An isoleucine on a helix of the regulatory protein CsrD, from Enterobacteriaceae, offers its branched, greasy side chain to a partner. Together with nearby nonpolar residues and the edge of a beta strand, it forms the site for a 92-residue minibinder.

Target sequence: MRWRTLIEQMLSRGGPRIYQKPAVMKNGNVHHRELMCRIFDGTEEVISAEYLPMVLQFGLSEEYDRQQITRLIPFLSFWPEENLALQVTVESLIRPRFQRWLRDTLRKVRISGEILLG

Starting binder: HEQKIYIRFSLNQLLQFAKYALKREKNGSSSSDDEEFLEILKRIYKSFEAHSEDDDDDDDDDSHFDFYVEPSELGSEDGLIEIFKTFIEILQ

Predicted starting complex, target first:
């Protein structure tokens, strides 16, 4: 299966699968939790380090990041006592419209959490 | 307790983007708005390209460096550029 077909199929399904991994300090406490992305090629999972260069080459980085971030929003509430790290491509991060969208999206989640806690 | 959200990207992602951006510039896909940013990317890319010449093993694995950025740092027009400038100074 060609890289383009794999990536376009993933985008047509609303983005990659979301995985998570705690970053643990020496004392055993969680420092933060990494949110990570993978895609399934029909037989094996492909990690983002392997497919992101193709996403960039095809000019699909912004669409990819919008989908993966939208898909991970529910995960932000699963670990309310932990800090989280979200993976975002450099191509998306340098674009002002994407920066504004990202900040606005994440602010809405924080405001909702504060209202519920407060 | 407020949950803090960090934006993460790796050095490898930065270098791959720098390579891509330099290739697009050569093919005439340039924008005057991006000239300062492209110059910063060229400096970063050349710094790490030179290191790869003197090693025949997996020194690429030593580039598993990640940047962690708060969303508020993206709010200024030059926020990401200043982070990369600081990174270049540390490499010096």
């Amino acid at each position: 299966m060609r890289w383009r077909t794999l990536i376009e199929q993933m985008l047509s399904r609303g983005g990659p699968r979301i995985y998570q991994k705690p970053a643990v300090m020496k004392n055993g406490n969680v420092h933060h939790r990494e949110l990570m992305c993978r895609i399934f090629d029909g037989t094996e999972e492909v990690i983002s380090a392997e497919y992101l260069p193709m996403v960039l080459q095809f000019g699909l980085s912004e669409e990819y990041d919008r989908q993966q971030i939208t898909r991970l929003i529910p995960f932000l509430s699963f670990w309310p006592e932990e800090n989280l790290a979200l993976q975002v491509t450099v191509e998306s991060l340098i674009r002002p419209r994407f920066q504004r969208w990202l900040r606005d999206t994440l602010r809405k989640v924080r405001i909702s959490g504060e209202i519920l806690l407060g | 307790h407020e949950q803090k959200i960090y934006i993460r990207f790796s050095l490898n992602q930065l270098l791959q983007f720098a390579k891509y951006a330099l290739k697009r510039e050569k093919n005439g896909s340039s924008s005057s708005d991006d000239e300062e940013f492209l110059e910063i990317l060229k400096r970063i890319y050349k710094s790490f390209e030179a290191h790869s010449e003197d090693d025949d093993d997996d020194d690429d694995d030593d580039s598993h460096f990640d940047f962690y950025v708060e969303p508020s740092e993206l709010g200024s027009e030059d926020g990401l550029i200043e982070i990369f400038k600081t990174f270049i100074e540390i490499l010096q």

None of these binders has been made or tested, so every structure and outcome is a computed prediction.

That isoleucine is target I94. At the start, binder F9, L14, F17, F37 and L80 share the patch it forms with V90 and L93, while the binder's first strand pairs with the target backbone at L84, L86 and V88. Each candidate is built on the incumbent, the best design so far, and its mutations are kept only if it beats that design.

Are E2D, K4R and F17H together predicted to compromise binding relative to the starting design?

Prediction: Yes, they compromise it. F17, on the binder's first helix, lies against target L56, V90, E91 and I94, whereas the smaller, more polar histidine reaches only the last two. R4 keeps the contacts of K4, and D2 leaves the like-charged target E114 to graze N83. Lost nonpolar contact is a plausible cause, but no mutation is isolated.

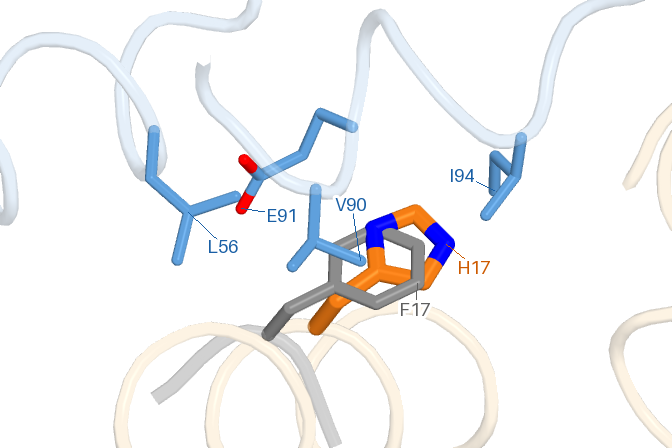
Binder mutation F17H, with the old side chain in gray, the new one in orange, and target L56, V90, E91 and I94 in blue. Only one of the repeated predictions is pictured each time, with dashes for its possible hydrogen bonds; the discussion ignores those that don't recur across predictions.

In what direction, if any, would Q3M move modelled binding?

Prediction: Sharply downward. Q3, in the loop before the binder's first strand, hydrogen bonds to the target backbone at L76, W79 and E82. Methionine has no amide to make those bonds, and the candidate cannot be placed reliably on the target, which suggests that Q3 is an anchor.

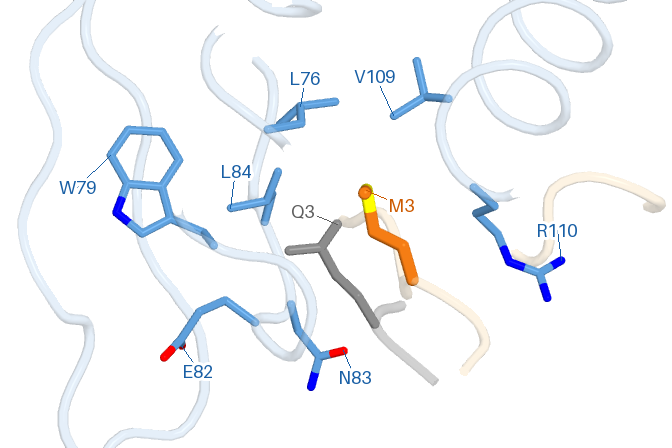
Binder mutation Q3M with target L76, W79, E82 and L84.

Is the Y6Q candidate expected to hold onto the target as well as before?

Prediction: No, it holds on far less well. Binder Y6 pairs its backbone with target L84 and L86 and rests against N83 and A85. With glutamine, no dependable bound arrangement emerges. The ring probably supplies both a packing surface and support for the strand.

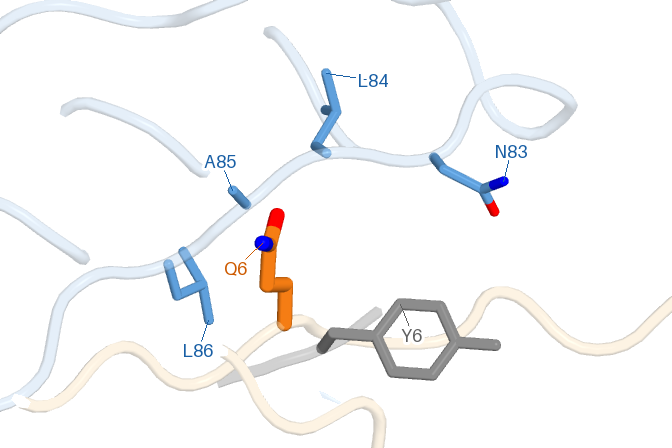
Binder mutation Y6Q with target N83, L84, A85 and L86.

True or false: I7F with F37L strengthens computed binding.

Prediction: False; binding gets much weaker. On the binder's first strand, F7 trades the contact I7 has with target L93 for one with L86, and neighboring R8 loses its backbone bond to target V88. On the second helix, L37 gives up the contact F37 has with target I94. Crowding of the strand, lost helix packing or both may be responsible.

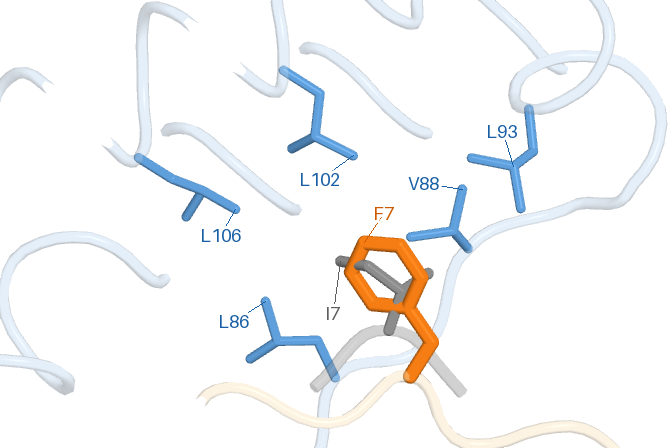
Binder mutation I7F with target L86, V88, L93, L102 and L106.

Could you assess whether D34E makes a better or a worse binder in the model?

Prediction: A better binder, and the new incumbent. D34, on the binder's second helix, has no lasting contact with the target. Glutamate carries the same charge one carbon farther out and forms a salt bridge with target R95, so the added reach likely explains the gain. Binder D33 also settles against target P96.

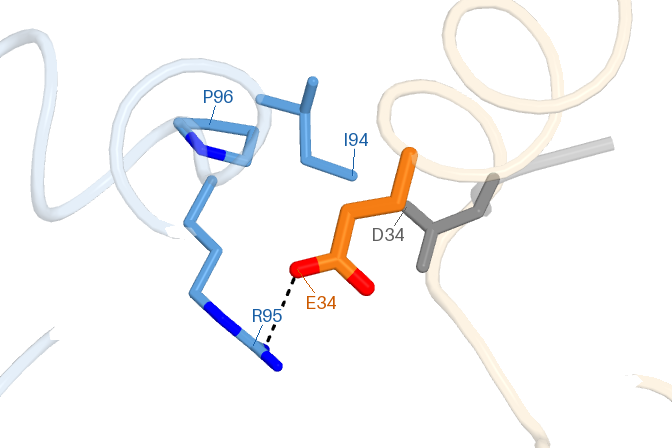
Binder mutation D34E with target I94, R95 and P96, the old binder laid onto the new pose.

Does Y68L compromise predicted binding relative to the incumbent?

Prediction: Yes, severely. Y68, on the binder's second strand, touches target H32 and A85 and hydrogen bonds to target E34. Leucine keeps none of these contacts, presumably because it is shorter and lacks both ring and hydroxyl. Binder D66 also ends up near the like charge of target E34.

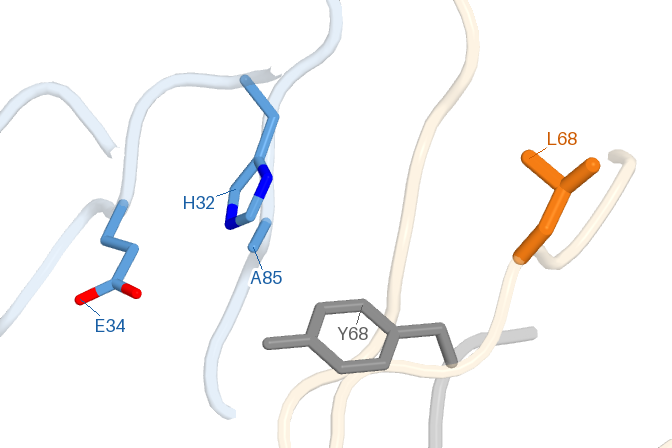
Binder mutation Y68L with target H32, E34 and A85.

Which way, if any, would S63D with P71A move computed binding?

Prediction: Far downward. Both mutations lie in binder loops. P71 rests on target L106, which alanine only brushes, while position 63 has no stable contact before or after. Binder R8 loses its backbone bond to target V88, although binder Q13 gains a bond to Q87. Proline's packing and stiffness may matter, but the added charge could also contribute.

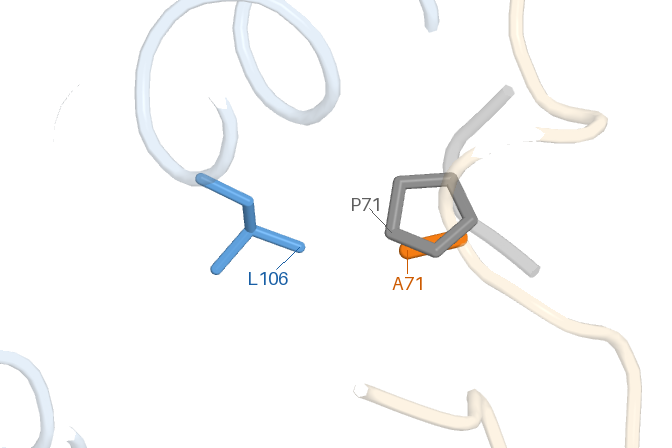
Binder mutation P71A with target L106.

Does the modelled D66Y candidate still hold onto the target as well as the incumbent?

Prediction: No, its hold is much weaker. Unlike aspartate, tyrosine on the binder's second strand engages target H32, E34 and A85, with a hydrogen bond to that glutamate. However, the binder shifts: its I7 leaves target L102, and its R8 loses target Q87 and the backbone bond to V88. The local gain seems to come at the first strand's expense.

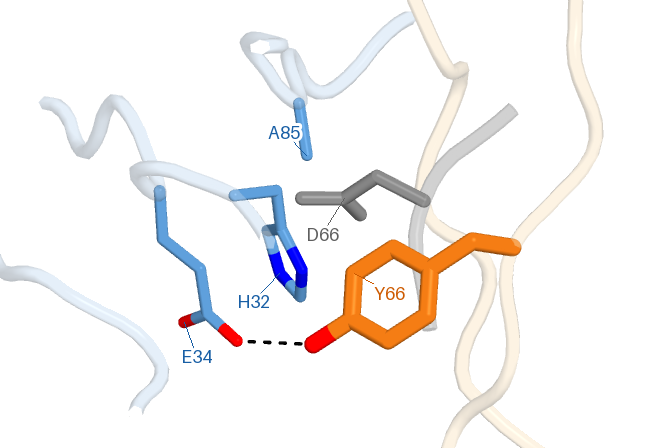
Binder mutation D66Y with target H32, E34 and A85, the old binder laid onto the new pose.

True or false: F17H with Y68L strengthens predicted binding.

Prediction: False; binding weakens greatly. Histidine at binder position 17 again misses target L56, and binder Y20 loses it too. L68 only skims target H32 and A85 and cannot offer tyrosine's hydrogen bond to target E34. New contacts between binder Q13 and target V90 apparently fail to compensate, which fits the large loss from Y68L alone.

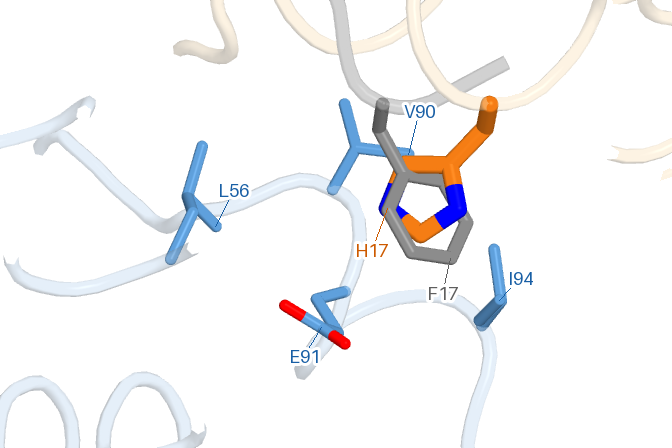
Binder mutation F17H with target L56, V90, E91 and I94.

Would you expect R8M, N12R and Q16D together to make a better or a worse binder?

Prediction: A worse binder. Methionine keeps the first strand's backbone pairing but gives up the salt bridge between binder R8 and target E34, a possible cause. On the binder's first helix, position 12 stays unengaged and position 16 still only grazes target P53 and L56, while Q13 gains hydrogen bonds to target Q87 and the V88 backbone.

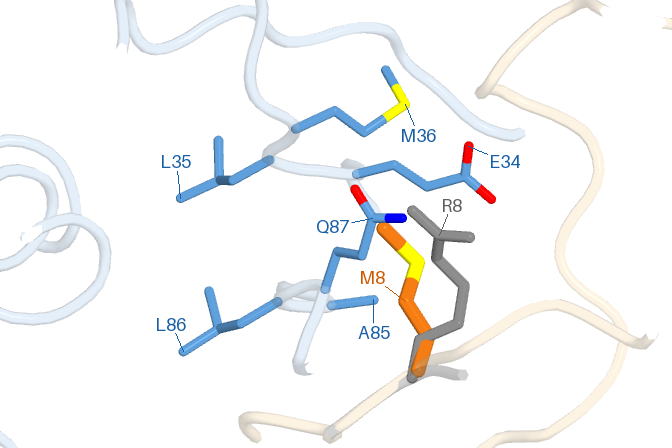
Binder mutation R8M with target E34, A85, L86 and Q87.

Does R8M alone compromise computed binding?

Prediction: Yes, and heavily. Methionine still lies against target E34 and Q87, but the salt bridge is gone and binder D66 sits near that acidic residue. This points to a role for arginine's charge in this incumbent. The previous candidate's milder loss suggests that N12R, Q16D or both partly compensate, perhaps through the bonds from binder Q13.

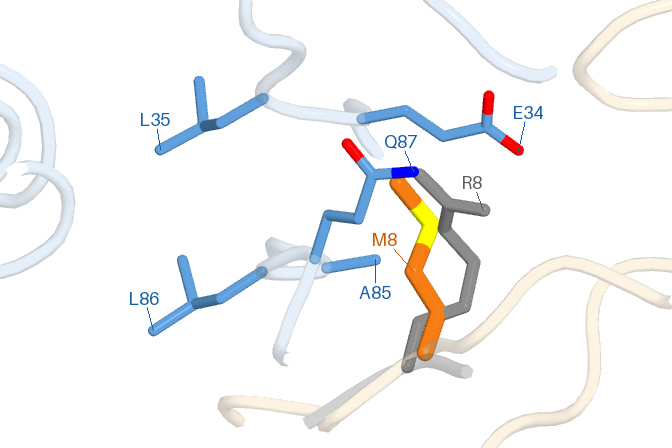
Binder mutation R8M with target E34, L35, A85, L86 and Q87.

In what direction, if any, would F17A with L80D move predicted binding?

Prediction: Steeply downward. Alanine reduces the broad packing of binder F17 to a faint touch on target L56, which binder Y20 also loses. On the third helix, L80D replaces a leucine lying against target L93 with a charge that finds no steady partner. Both remove nonpolar contact, so either could drive the loss.

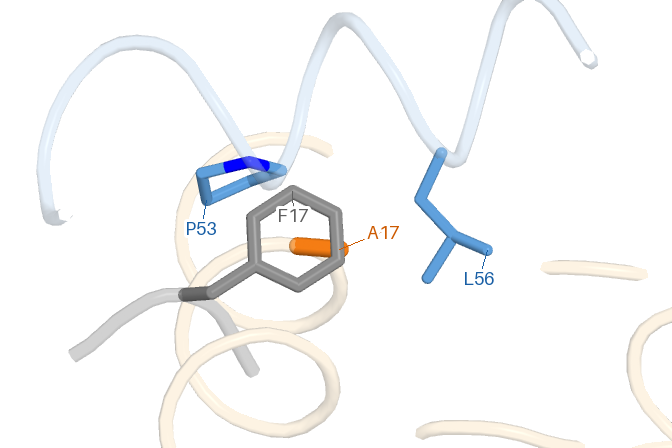
Binder mutation F17A with target P53 and L56, the old binder laid onto the new pose.

With D33A and F37Y, is the binder expected to hold on as well as before?

Prediction: Yes, and even better, so this becomes the incumbent. On the binder's second helix, Y37 keeps a ring against target I94 and adds a hydrogen bond to Q99. A33 sheds a negative charge and most of the contact with target P96. Elsewhere, binder E2 gains a salt bridge to target R110. Neither mutation can be credited separately.

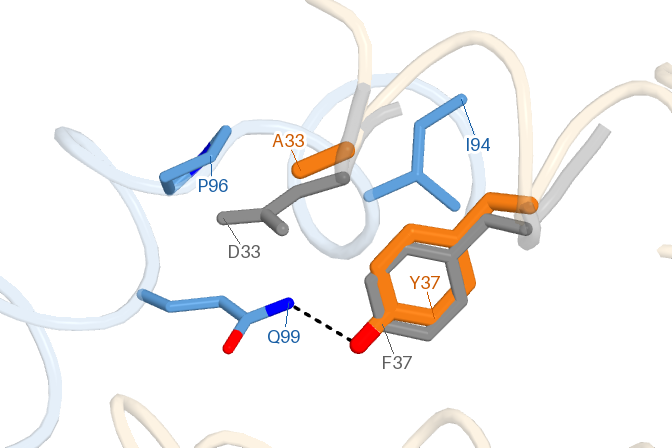
Binder mutations F37Y and D33A with target I94, P96 and Q99.

True or false: E2Q strengthens modelled binding.

Prediction: False; binding becomes far weaker. E2, in the binder's opening loop, pairs with target R110 while lying near the like-charged E114. Neutral glutamine makes only glancing contact with target N83 and R110. The lost attraction appears to outweigh any relief from repulsion.

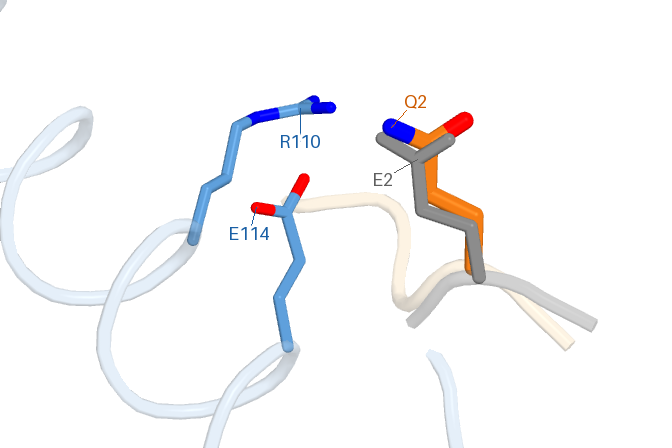
Binder mutation E2Q with target R110 and E114.

Could you judge whether F9Y gives a better or a worse binder in the model?

Prediction: A much worse binder. Both rings sit against target V90 and L93 from the binder's first strand, and binder L74 even gains contact with target R103, so the contacts do not explain the drop. One possibility is the cost of burying a hydroxyl among nonpolar groups.

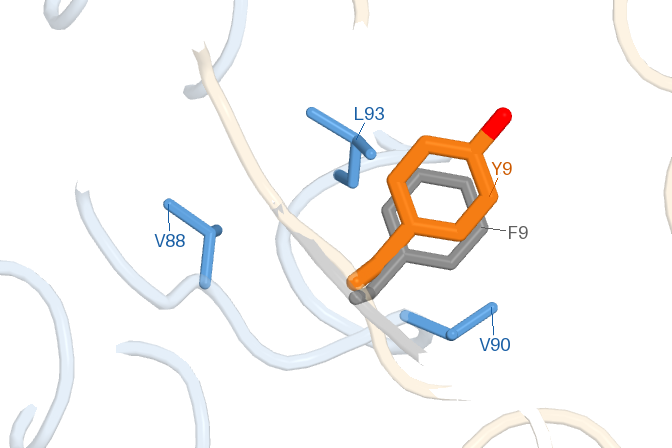
Binder mutation F9Y with target V88, V90 and L93.

Do Q16D, Y37F and E77N together compromise predicted binding?

Prediction: No, they improve it, and all are kept. On the binder's third helix, E77 has no lasting contact, whereas N77 nestles against target I94 and hydrogen bonds to its backbone and to Q99. Binder F37 keeps I94 but drops tyrosine's bond to Q99, and D16 remains peripheral. Binder Q13 gains a bond to the target V88 backbone, while R8 and Y68 lose their polar links to target E34. The asparagine is a plausible contributor, though it is never tried alone.

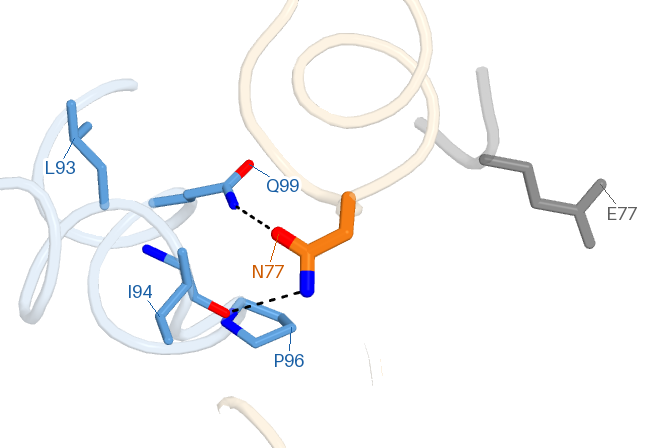
Binder mutation E77N with target L93, I94, P96 and Q99, the old binder laid onto the new pose.

This last candidate is the best overall, with a confidently modelled interface and far better predicted binding than the start. It carries Q16D, D33A, D34E and E77N, with position 37 back to phenylalanine.

Final binder: HEQKIYIRFSLNQLLDFAKYALKREKNGSSSSAEEEFLEILKRIYKSFEAHSEDDDDDDDDDSHFDFYVEPSELGSNDGLIEIFKTFIEILQ

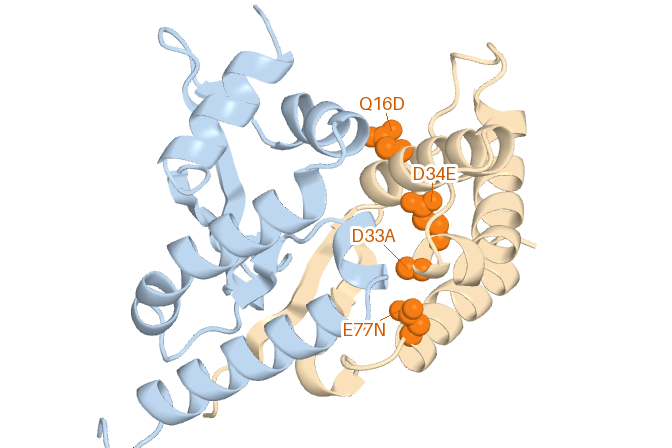
The final complex, with the target in pale blue, the binder in pale orange and side chains that differ from the start as orange spheres.

The predictions favor a binder strand paired with target L84, L86 and V88, supported by the amide of Q3, the ring of Y6 and, from the second strand, Y68. Over target L56, V90, L93 and I94 they favor nonpolar side chains, most clearly phenylalanine at binder position 9. Keeping I7, F17, L80 and an aromatic residue at 37 also looks favorable, as does P71 against target L106, though that evidence comes from combined mutations.

Around this core, the predictions favor polar groups that reach a partner, such as binder N77 by target Q99. Binder E2, R8 and E34 each beat the alternative in a single-mutation comparison, yet none retains its salt bridge in the final model, so those pairings seem to depend on context. The predictions disfavor stripping the anchoring amide or rings, adding a hydroxyl at position 9, and adding bulk that disturbs the strand pairing.